# Designing a minibinder against a Clan AA aspartic protease

A tyrosine, with a histidine and an aspartate just before it in the chain, was the landmark of this site. It belonged to our target, a Clan AA aspartic protease from a Chloroflexota bacterium.

The target sequence was: MEGVVGSDLEAGFALTLCGPSGIIREVDVIVDTGFSGYLTNPPGLASALALPQQGIGESLLAYGRITHFPYFAGGVMWDDHYLAIEIDAAETTPLVGMRLLHGYRLCADVYDGGRLTIERLP

The 64-residue minibinder began as: MYELRLFKDPGSDYNMLLVEELDDKGNVIDNKLYRIPASATSEEQQKAELAKLNKKYANMKIAR

This is the structural model for those sequences.
């Protein structure tokens, strides 16, 4: 899988998301190695895909504050495979976390227009 | 045995077809996505397109 590093120095690629009814959306996502989950969606995207909410997650913020976020069941088309995953609500551009990248080599040439590659490890 | 699931991509000449392989107990043991022509919507058309893409799908048996 391939993508590009933008002028803001974020590494992005296109990812196809699937809802339970067979609705699909191709979205631009950003790799976030500091995120240990699968994927985040803004609420509007989760609604557009008709994703069922599976629960409420908790995240620790600075100084021990706890925030709550809904998470959803959804699918992704990942390296020619369908993966059923948990998708966390977040008000940002969709982020791809380390749980999706598990078993892959992530390489980015960190400059504007640099290449992003995500390749299955041997 | 196999199960097929079609994902329709409006405005595209292609749809995505999910092929799930099942063991004797009905557990999914593998899956693969294929791009097939949007015109191939019936199960018979889907099987025909899969057989063109990989010979292992010739005579595939669909779970009930």
């Amino acid at each position: 899988m391939e993508g590009v590093v933008g002028s803001d120095l974020e590494a992005g690629f296109a990812l196809t998301l699937c809802g339970p009814s067979g609705i699909i959306r191709e979205v631009d996502v950003i790799v976030d190695t500091g995120f240990s989950g699968y994927l985040t969606n803004p609420p509007g995207l989760a609604s557009a895909l008709a994703l069922p909410q599976q629960g409420i997650g908790e995240s620790l913020l600075a100084y021990g504050r706890i925030t709550h976020f809904p998470y959803f069941a959804g699918g992704v088309m990942w390296d020619d495979h369908y993966l059923a995953i948990e998708i966390d609500a977040a008000e940002t551009t969709p982020l791809v976390g380390m749980r999706l990248l598990h078993g892959y080599r992530l390489c980015a040439d960190v400059y504007d227009g640099g290449r992003l590659t995500i390749e299955r490890l041997p | 045995m196999y199960e097929l699931r079609l994902f329709k991509d409006p405005g595209s000449d292609y749809n995505m077809l999910l092929v799930e392989e099942l063991d004797d107990k009905g557990n999914v043991i593998d899956n693969k996505l294929y791009r097939i022509p949007a015109s191939a919507t019936s199960e018979e058309q889907q099987k025909a397109e899969l057989a063109k893409l990989n010979k292992k799908y010739a005579n595939m048996k669909i779970a009930r």

At the outset, the binder's Phe7, on its first strand, lay against target Cys18, Gly22, Ile24, Met77 and Tyr82. From the second strand, Met16 reached target Met77 and Leu18 reached Tyr82. On the third, Asn31 and Leu33 hydrogen-bonded to the target's stretch from Asp80 to Tyr82.

Nothing here was measured at the bench: the structures and all effects on binding were a model's predictions. Each step made substitutions in the best binder so far, which I'll call the parent sequence.

Step 1. Asn31Asp/Lys32Arg, on the binder's third strand, was predicted to diminish binding. Asn31 had hydrogen-bonded to target His81 and Tyr82, while Lys32 only grazed Asp80 and His81. The variant could not be placed reliably on the target, so there were no new contacts to explain the loss, and the starting design stayed.

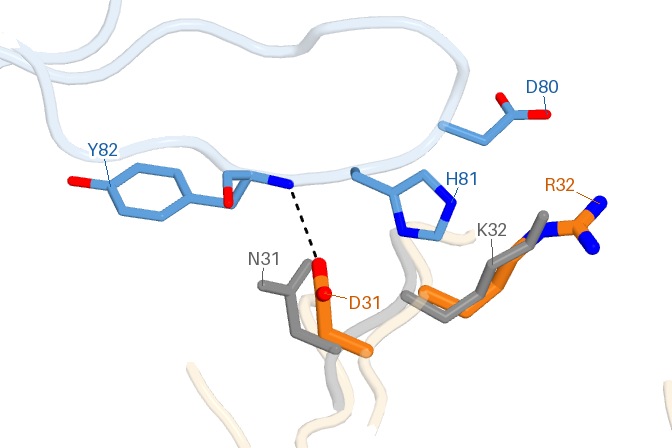
Asn31Asp/Lys32Arg is shown with old side chains in gray, new ones in orange, and target Asp80, His81 and Tyr82 in blue. Each close-up shows one of several predicted models, with close polar atoms joined by dashes; only those that persist from model to model count as bonds in the text.

Step 2. Met16Ile/Asn31Asp/Leu33Ala was expected to enhance affinity, and it became the parent sequence. On the second strand, Ile16 kept methionine's contact with target Met77 and added Ile24, a plausible match of branched hydrophobic side chains. Asp31 gave up packing against target Tyr82 but gained packing and a further hydrogen bond with His81. Ala33 shed most of leucine's contacts while holding the backbone bond to target Asp80. Elsewhere, binder Lys8 formed a backbone bond with target Ile24, and binder Pro10 met Ile23. No substitution could take the credit alone.

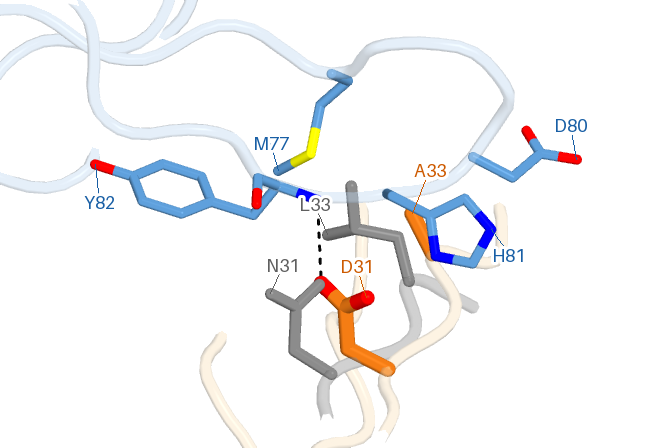
Leu33Ala and Asn31Asp appear beside target Met77, Asp80, His81 and Tyr82.

Step 3. With Leu18Ala/Asp31Gly, the expectation was reduced affinity, and the pair was dropped. Leu18 had rested on target Tyr82, and Asp31 had bonded to His81 and Tyr82. The binder now sat differently, with Ala18 skimming target Ile24 and Gly31 skimming Gly22 through Ile24. Trimming both side chains probably removed support for the earlier arrangement.

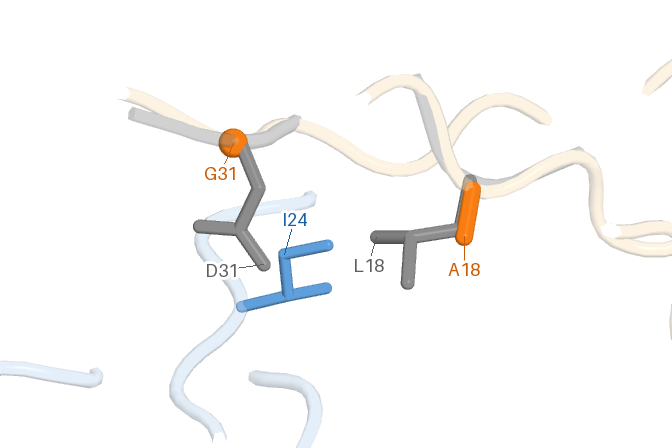
Leu18Ala/Asp31Gly is drawn near target Ile24, with the old binder laid onto the new pose.

Step 4. Arg5Ile/Asp9Trp was predicted to diminish binding sharply. In the parent sequence, which was retained, first-strand Arg5 brushed target Tyr82 and loop residue Asp9 leaned on Ile24. No convincing complex emerged for the variant. Tryptophan may have been too bulky for the loop, though losing the arginine could also have mattered.

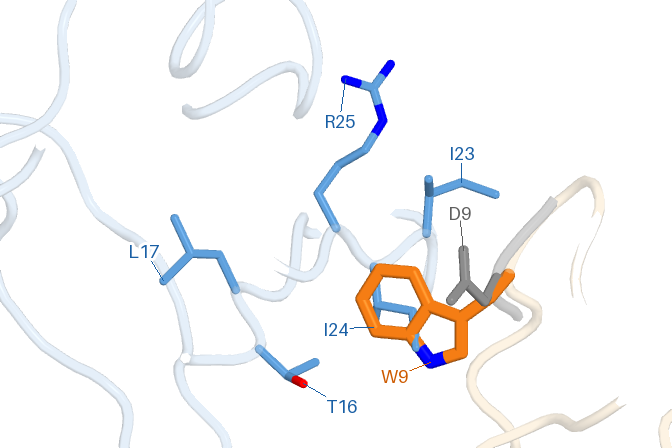
Asp9Trp is overlaid on the earlier pose, near target Thr16, Ile23, Ile24 and Arg25.

Step 5. Next came the charge reversals Arg5Glu/Lys32Glu, which were expected to reduce affinity greatly and were discarded. Binder Lys32 had formed a salt bridge with target Asp80, and Arg5 had lain just within reach of Tyr82. Glutamate near Asp80 might have been repelled, but the variant's placement was too uncertain to tell.

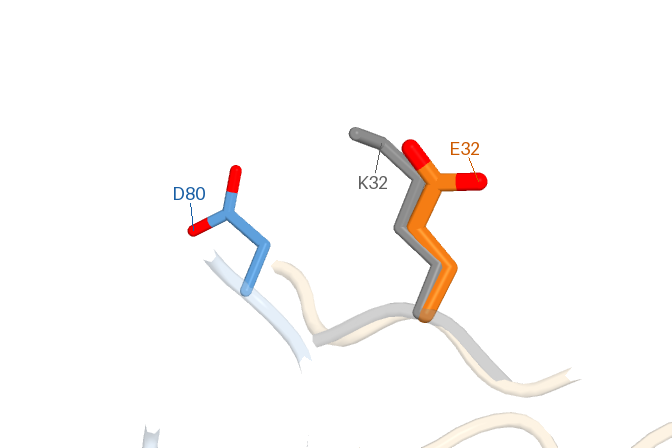
Lys32Glu is superimposed on the earlier pose beside target Asp80.

Step 6. Ala33His, made alone, was predicted to diminish binding, so alanine stayed. Histidine packed against target Met77 and Asp80 but lacked alanine's backbone hydrogen bond to Asp80. The binder also lost its Lys32 salt bridge and the contacts of Pro10 with target Ile23 and Ile16 with Met77, although Arg5 settled against Tyr82. The ring seemed to have nudged the strands out of alignment.

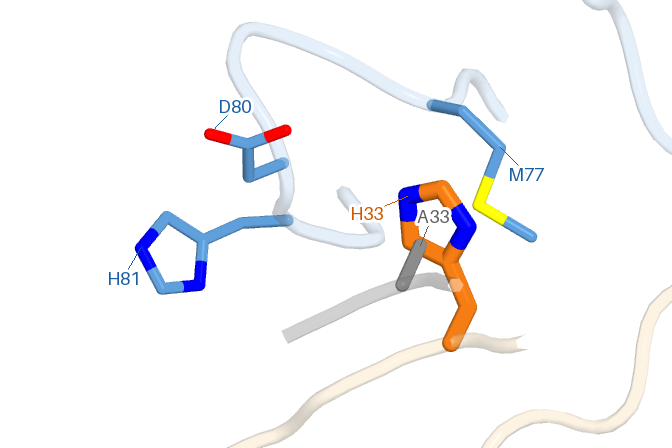
Ala33His is shown with target Met77, Asp80 and His81.

Step 7. Asp31Arg/Ala33Lys was expected to reduce affinity severely and was not kept. Asp31 and Ala33 had tied the binder's third strand to target Asp80, His81 and Tyr82, and their replacements yielded no dependable bound structure. Positive charges might look attractive near Asp80, but such long side chains perhaps fitted poorly where the backbones ran close.

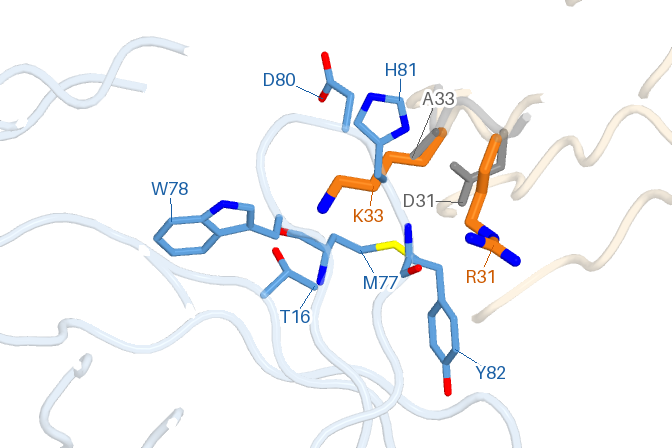
Asp31Arg/Ala33Lys is laid onto the earlier pose, near target Met77, Asp80, His81 and Tyr82.

Step 8. Glu3Arg/Lys8Leu, on the first strand, was predicted to boost binding and was carried forward. Position 3 had no lasting target contact before or after. Leu8 made the same backbone bonds to target Gly22 and Ile24 as lysine had, and binder Ile16 picked up target Thr16. Leucine may have suited the nonpolar surroundings better, but the contacts explained little of the gain.

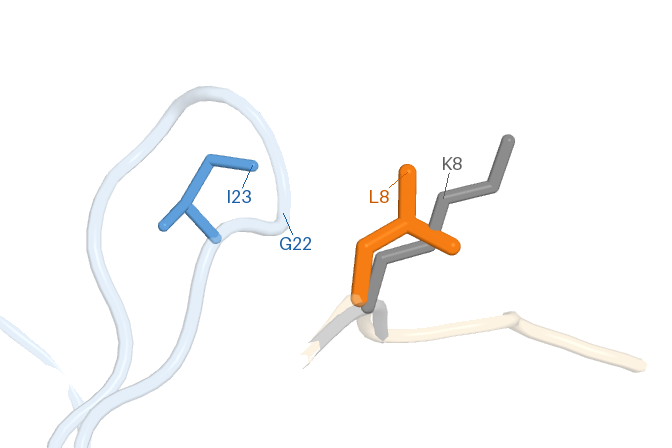
Lys8Leu appears alongside target Gly22 and Ile23.

Step 9. Ile16Met/Asp31Asn restored two starting residues and was expected to reduce affinity. Met16 held target Ile24 and Met77 but missed Thr16. Asn31 returned to packing on target Tyr82, surrendering the extra hydrogen bond to His81, and binder Ala33 shifted its packing from Asp80 to Met77. This suggested that Ile16, Asp31 or both were contributing, and both remained.

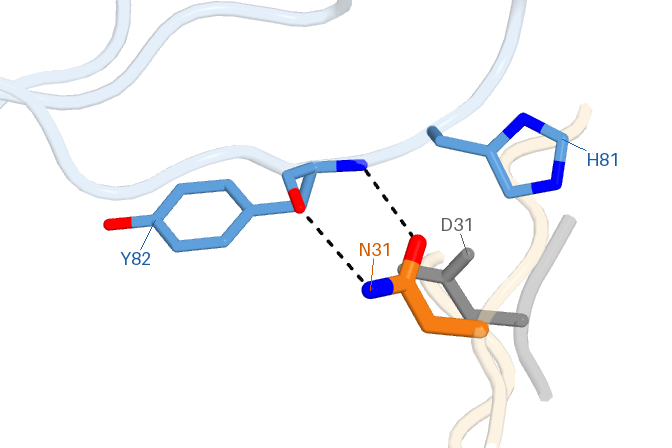
Asp31Asn is drawn with target His81 and Tyr82.

Step 10. On its own, Arg5Tyr was predicted to diminish binding substantially, so arginine stayed. It had made only glancing contact with target Tyr82, and the new tyrosine found no steady partner. So small a change in contacts did not explain the result. Arginine's charge, or a role in the binder's own fold, may have mattered.

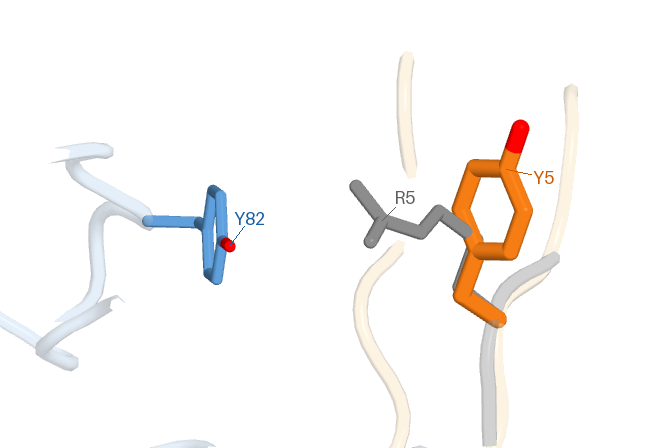
Arg5Tyr is shown near target Tyr82.

Step 11. For Phe7Glu/Ala33Thr, a steep reduction in affinity was expected, and the parent sequence stood. Phe7 had covered the target patch around Cys18, Ile24, Met77 and Tyr82, while Ala33 bonded to Asp80. The variant had no trustworthy placement. Burying a carboxylate in that greasy patch would probably be costly, though threonine's share could not be separated out.

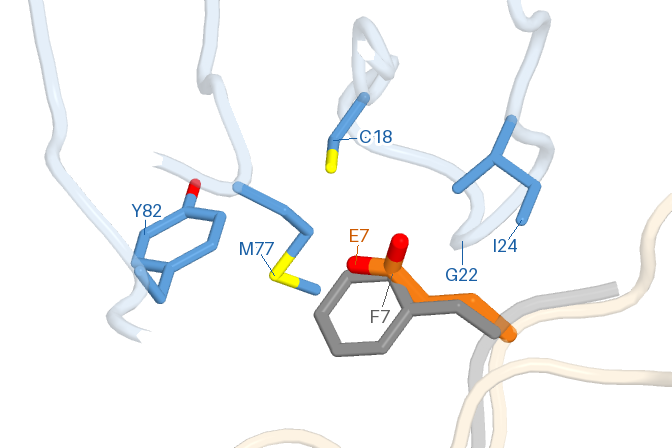
Phe7Glu is overlaid on the earlier pose among target Cys18, Gly22, Ile24, Met77 and Tyr82.

Step 12. The loop substitution Asp9Asn was expected to enhance affinity, and it joined the parent sequence. Both residues lay against target Ile24, so no new contact accounted for the improvement. Asparagine has nearly the shape of aspartate without the charge, and it was presumably easier to shield from water beside a hydrophobic side chain.

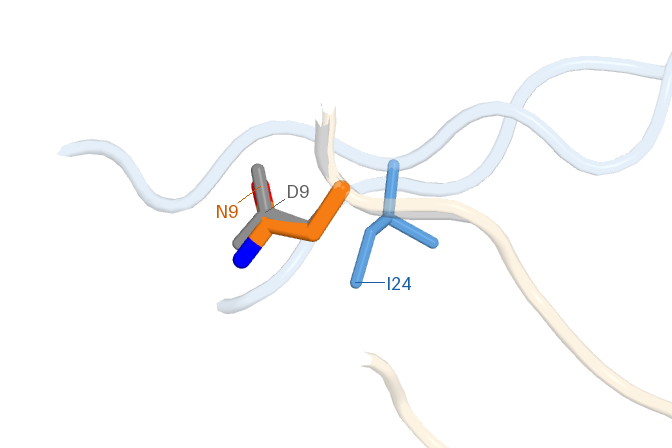
Asp9Asn appears next to target Ile24.

Step 13. Asn9Gln/Asp31Ser was predicted to diminish binding by a wide margin and was set aside. It lengthened the loop residue touching target Ile24 and shortened the strand residue bonded to His81 and Tyr82. No binding arrangement could be assigned with confidence. Both replacements were still polar, so side-chain reach, or the charge at position 31, may have been at issue.

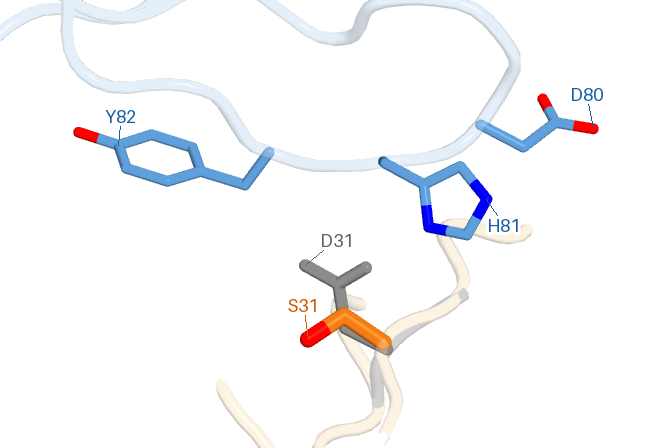
Asp31Ser is superimposed on the earlier pose beside target Asp80, His81 and Tyr82.

Step 14. Pro10Gly/Lys32Ala was expected to reduce affinity markedly, and it too was dropped. Glycine lost proline's packing against target Ile23, and binder Leu8, which by now also rested there, came away as well. Position 32 only skirted target Asp80 before and after. A loosened loop was therefore a plausible cause, although the lysine's charge had gone at the same time.

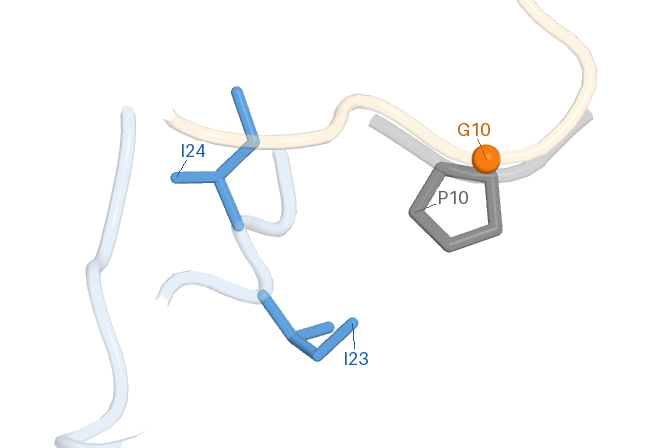
Pro10Gly is shown with target Ile23 and Ile24.

Step 15. The aromatic pair Arg5Phe/Phe7Tyr was predicted to diminish binding heavily and was rejected. Phe5 lost arginine's faint contact with target Tyr82. Tyr7 kept most of phenylalanine's partners but also lost Tyr82, while binder Ala33 gained Met77. The added hydroxyl may have suited the patch poorly, yet step 10 had shown that replacing Arg5 alone could be very costly.

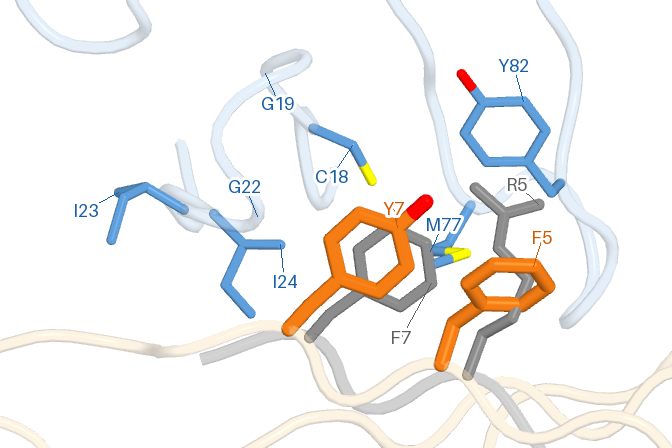
Arg5Phe/Phe7Tyr is drawn with target residues including Cys18, Ile24, Met77 and Tyr82.

Step 16. On the second strand, Tyr14Ile/Ile16Val was expected to reduce affinity, leaving the parent sequence in place. Tyr14 had hydrogen-bonded to target Glu26, which isoleucine's side chain could not do. The shorter Val16 reached target Ile24 but no longer Met77, and binder Leu8 slipped off Ile23. Any of these losses might have contributed.

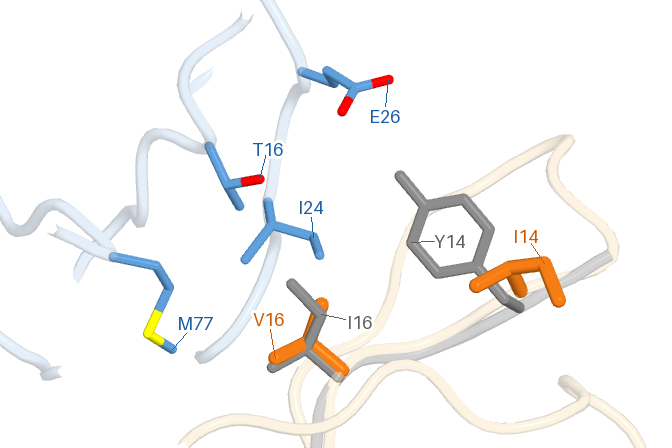
Tyr14Ile/Ile16Val appears with target Thr16, Ile24, Glu26 and Met77.

Step 17. Leu8Gln/Asp31Leu/Ala33Ile was predicted to diminish binding drastically and was not adopted. Leu8 had lain along target Gly22 through Ile24, and Asp31 and Ala33 along Asp80 through Tyr82. With no credible complex to inspect, one could only infer a mismatch: a polar side chain beside target Ile23, and greasy ones facing Asp80 and His81.

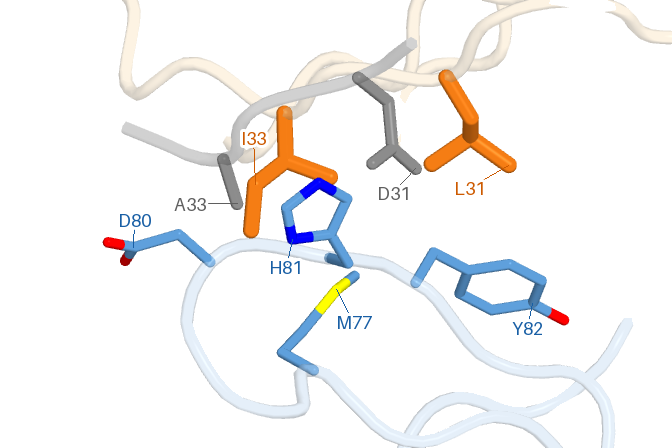
Asp31Leu and Ala33Ile are laid onto the earlier pose, near target Met77, Asp80, His81 and Tyr82.

The best design overall was the one from step 12: MYRLRLFLNPGSDYNILLVEELDDKGNVIDDKAYRIPASATSEEQQKAELAKLNKKYANMKIAR

It carried Glu3Arg/Lys8Leu/Asp9Asn/Met16Ile/Asn31Asp/Leu33Ala. Together these were predicted to boost binding greatly over the start, and the interface was modelled with confidence.

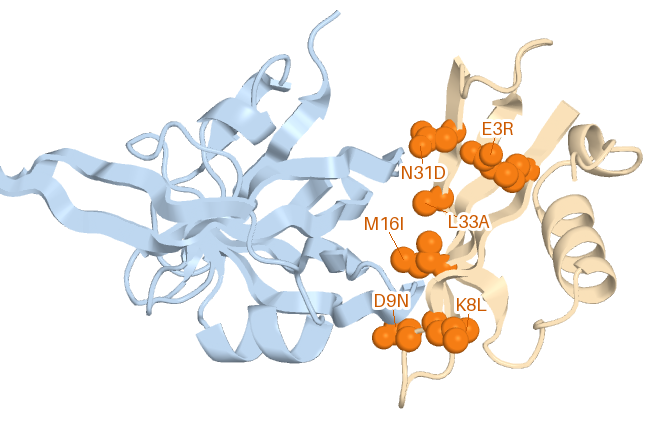
The whole final complex shows the target in pale blue and the binder in pale orange, with side chains that differ from the start as orange spheres.

So what did this target want from a binder? The predictions favored a hydrophobic center, with binder Phe7 on the target patch of Cys18, Gly22, Ile24, Met77 and Tyr82, supported by Ile16 and Leu18. On one flank, they favored Leu8 pairing its backbone with target Gly22 and Ile24, a neutral Asn9 against Ile24, and a rigid Pro10 against Ile23. On the other, they favored Asp31 hydrogen-bonding to target His81 and Tyr82, and a small Ala33 keeping its backbone bond to Asp80. Target Glu26 took a hydrogen bond from binder Tyr14 and a salt bridge from Arg35, a position that was never varied. Arginine was also preferred at binder position 5, for reasons the contacts left open.

The clearest things to avoid, each tested alone, were tyrosine at binder position 5, aspartate at 9 and histidine at 33. Less directly, the combined substitutions argued against a charge at 7, glycine at 10, smaller side chains at 14, 16 and 18, and long basic or bulky greasy residues at 31 and 33.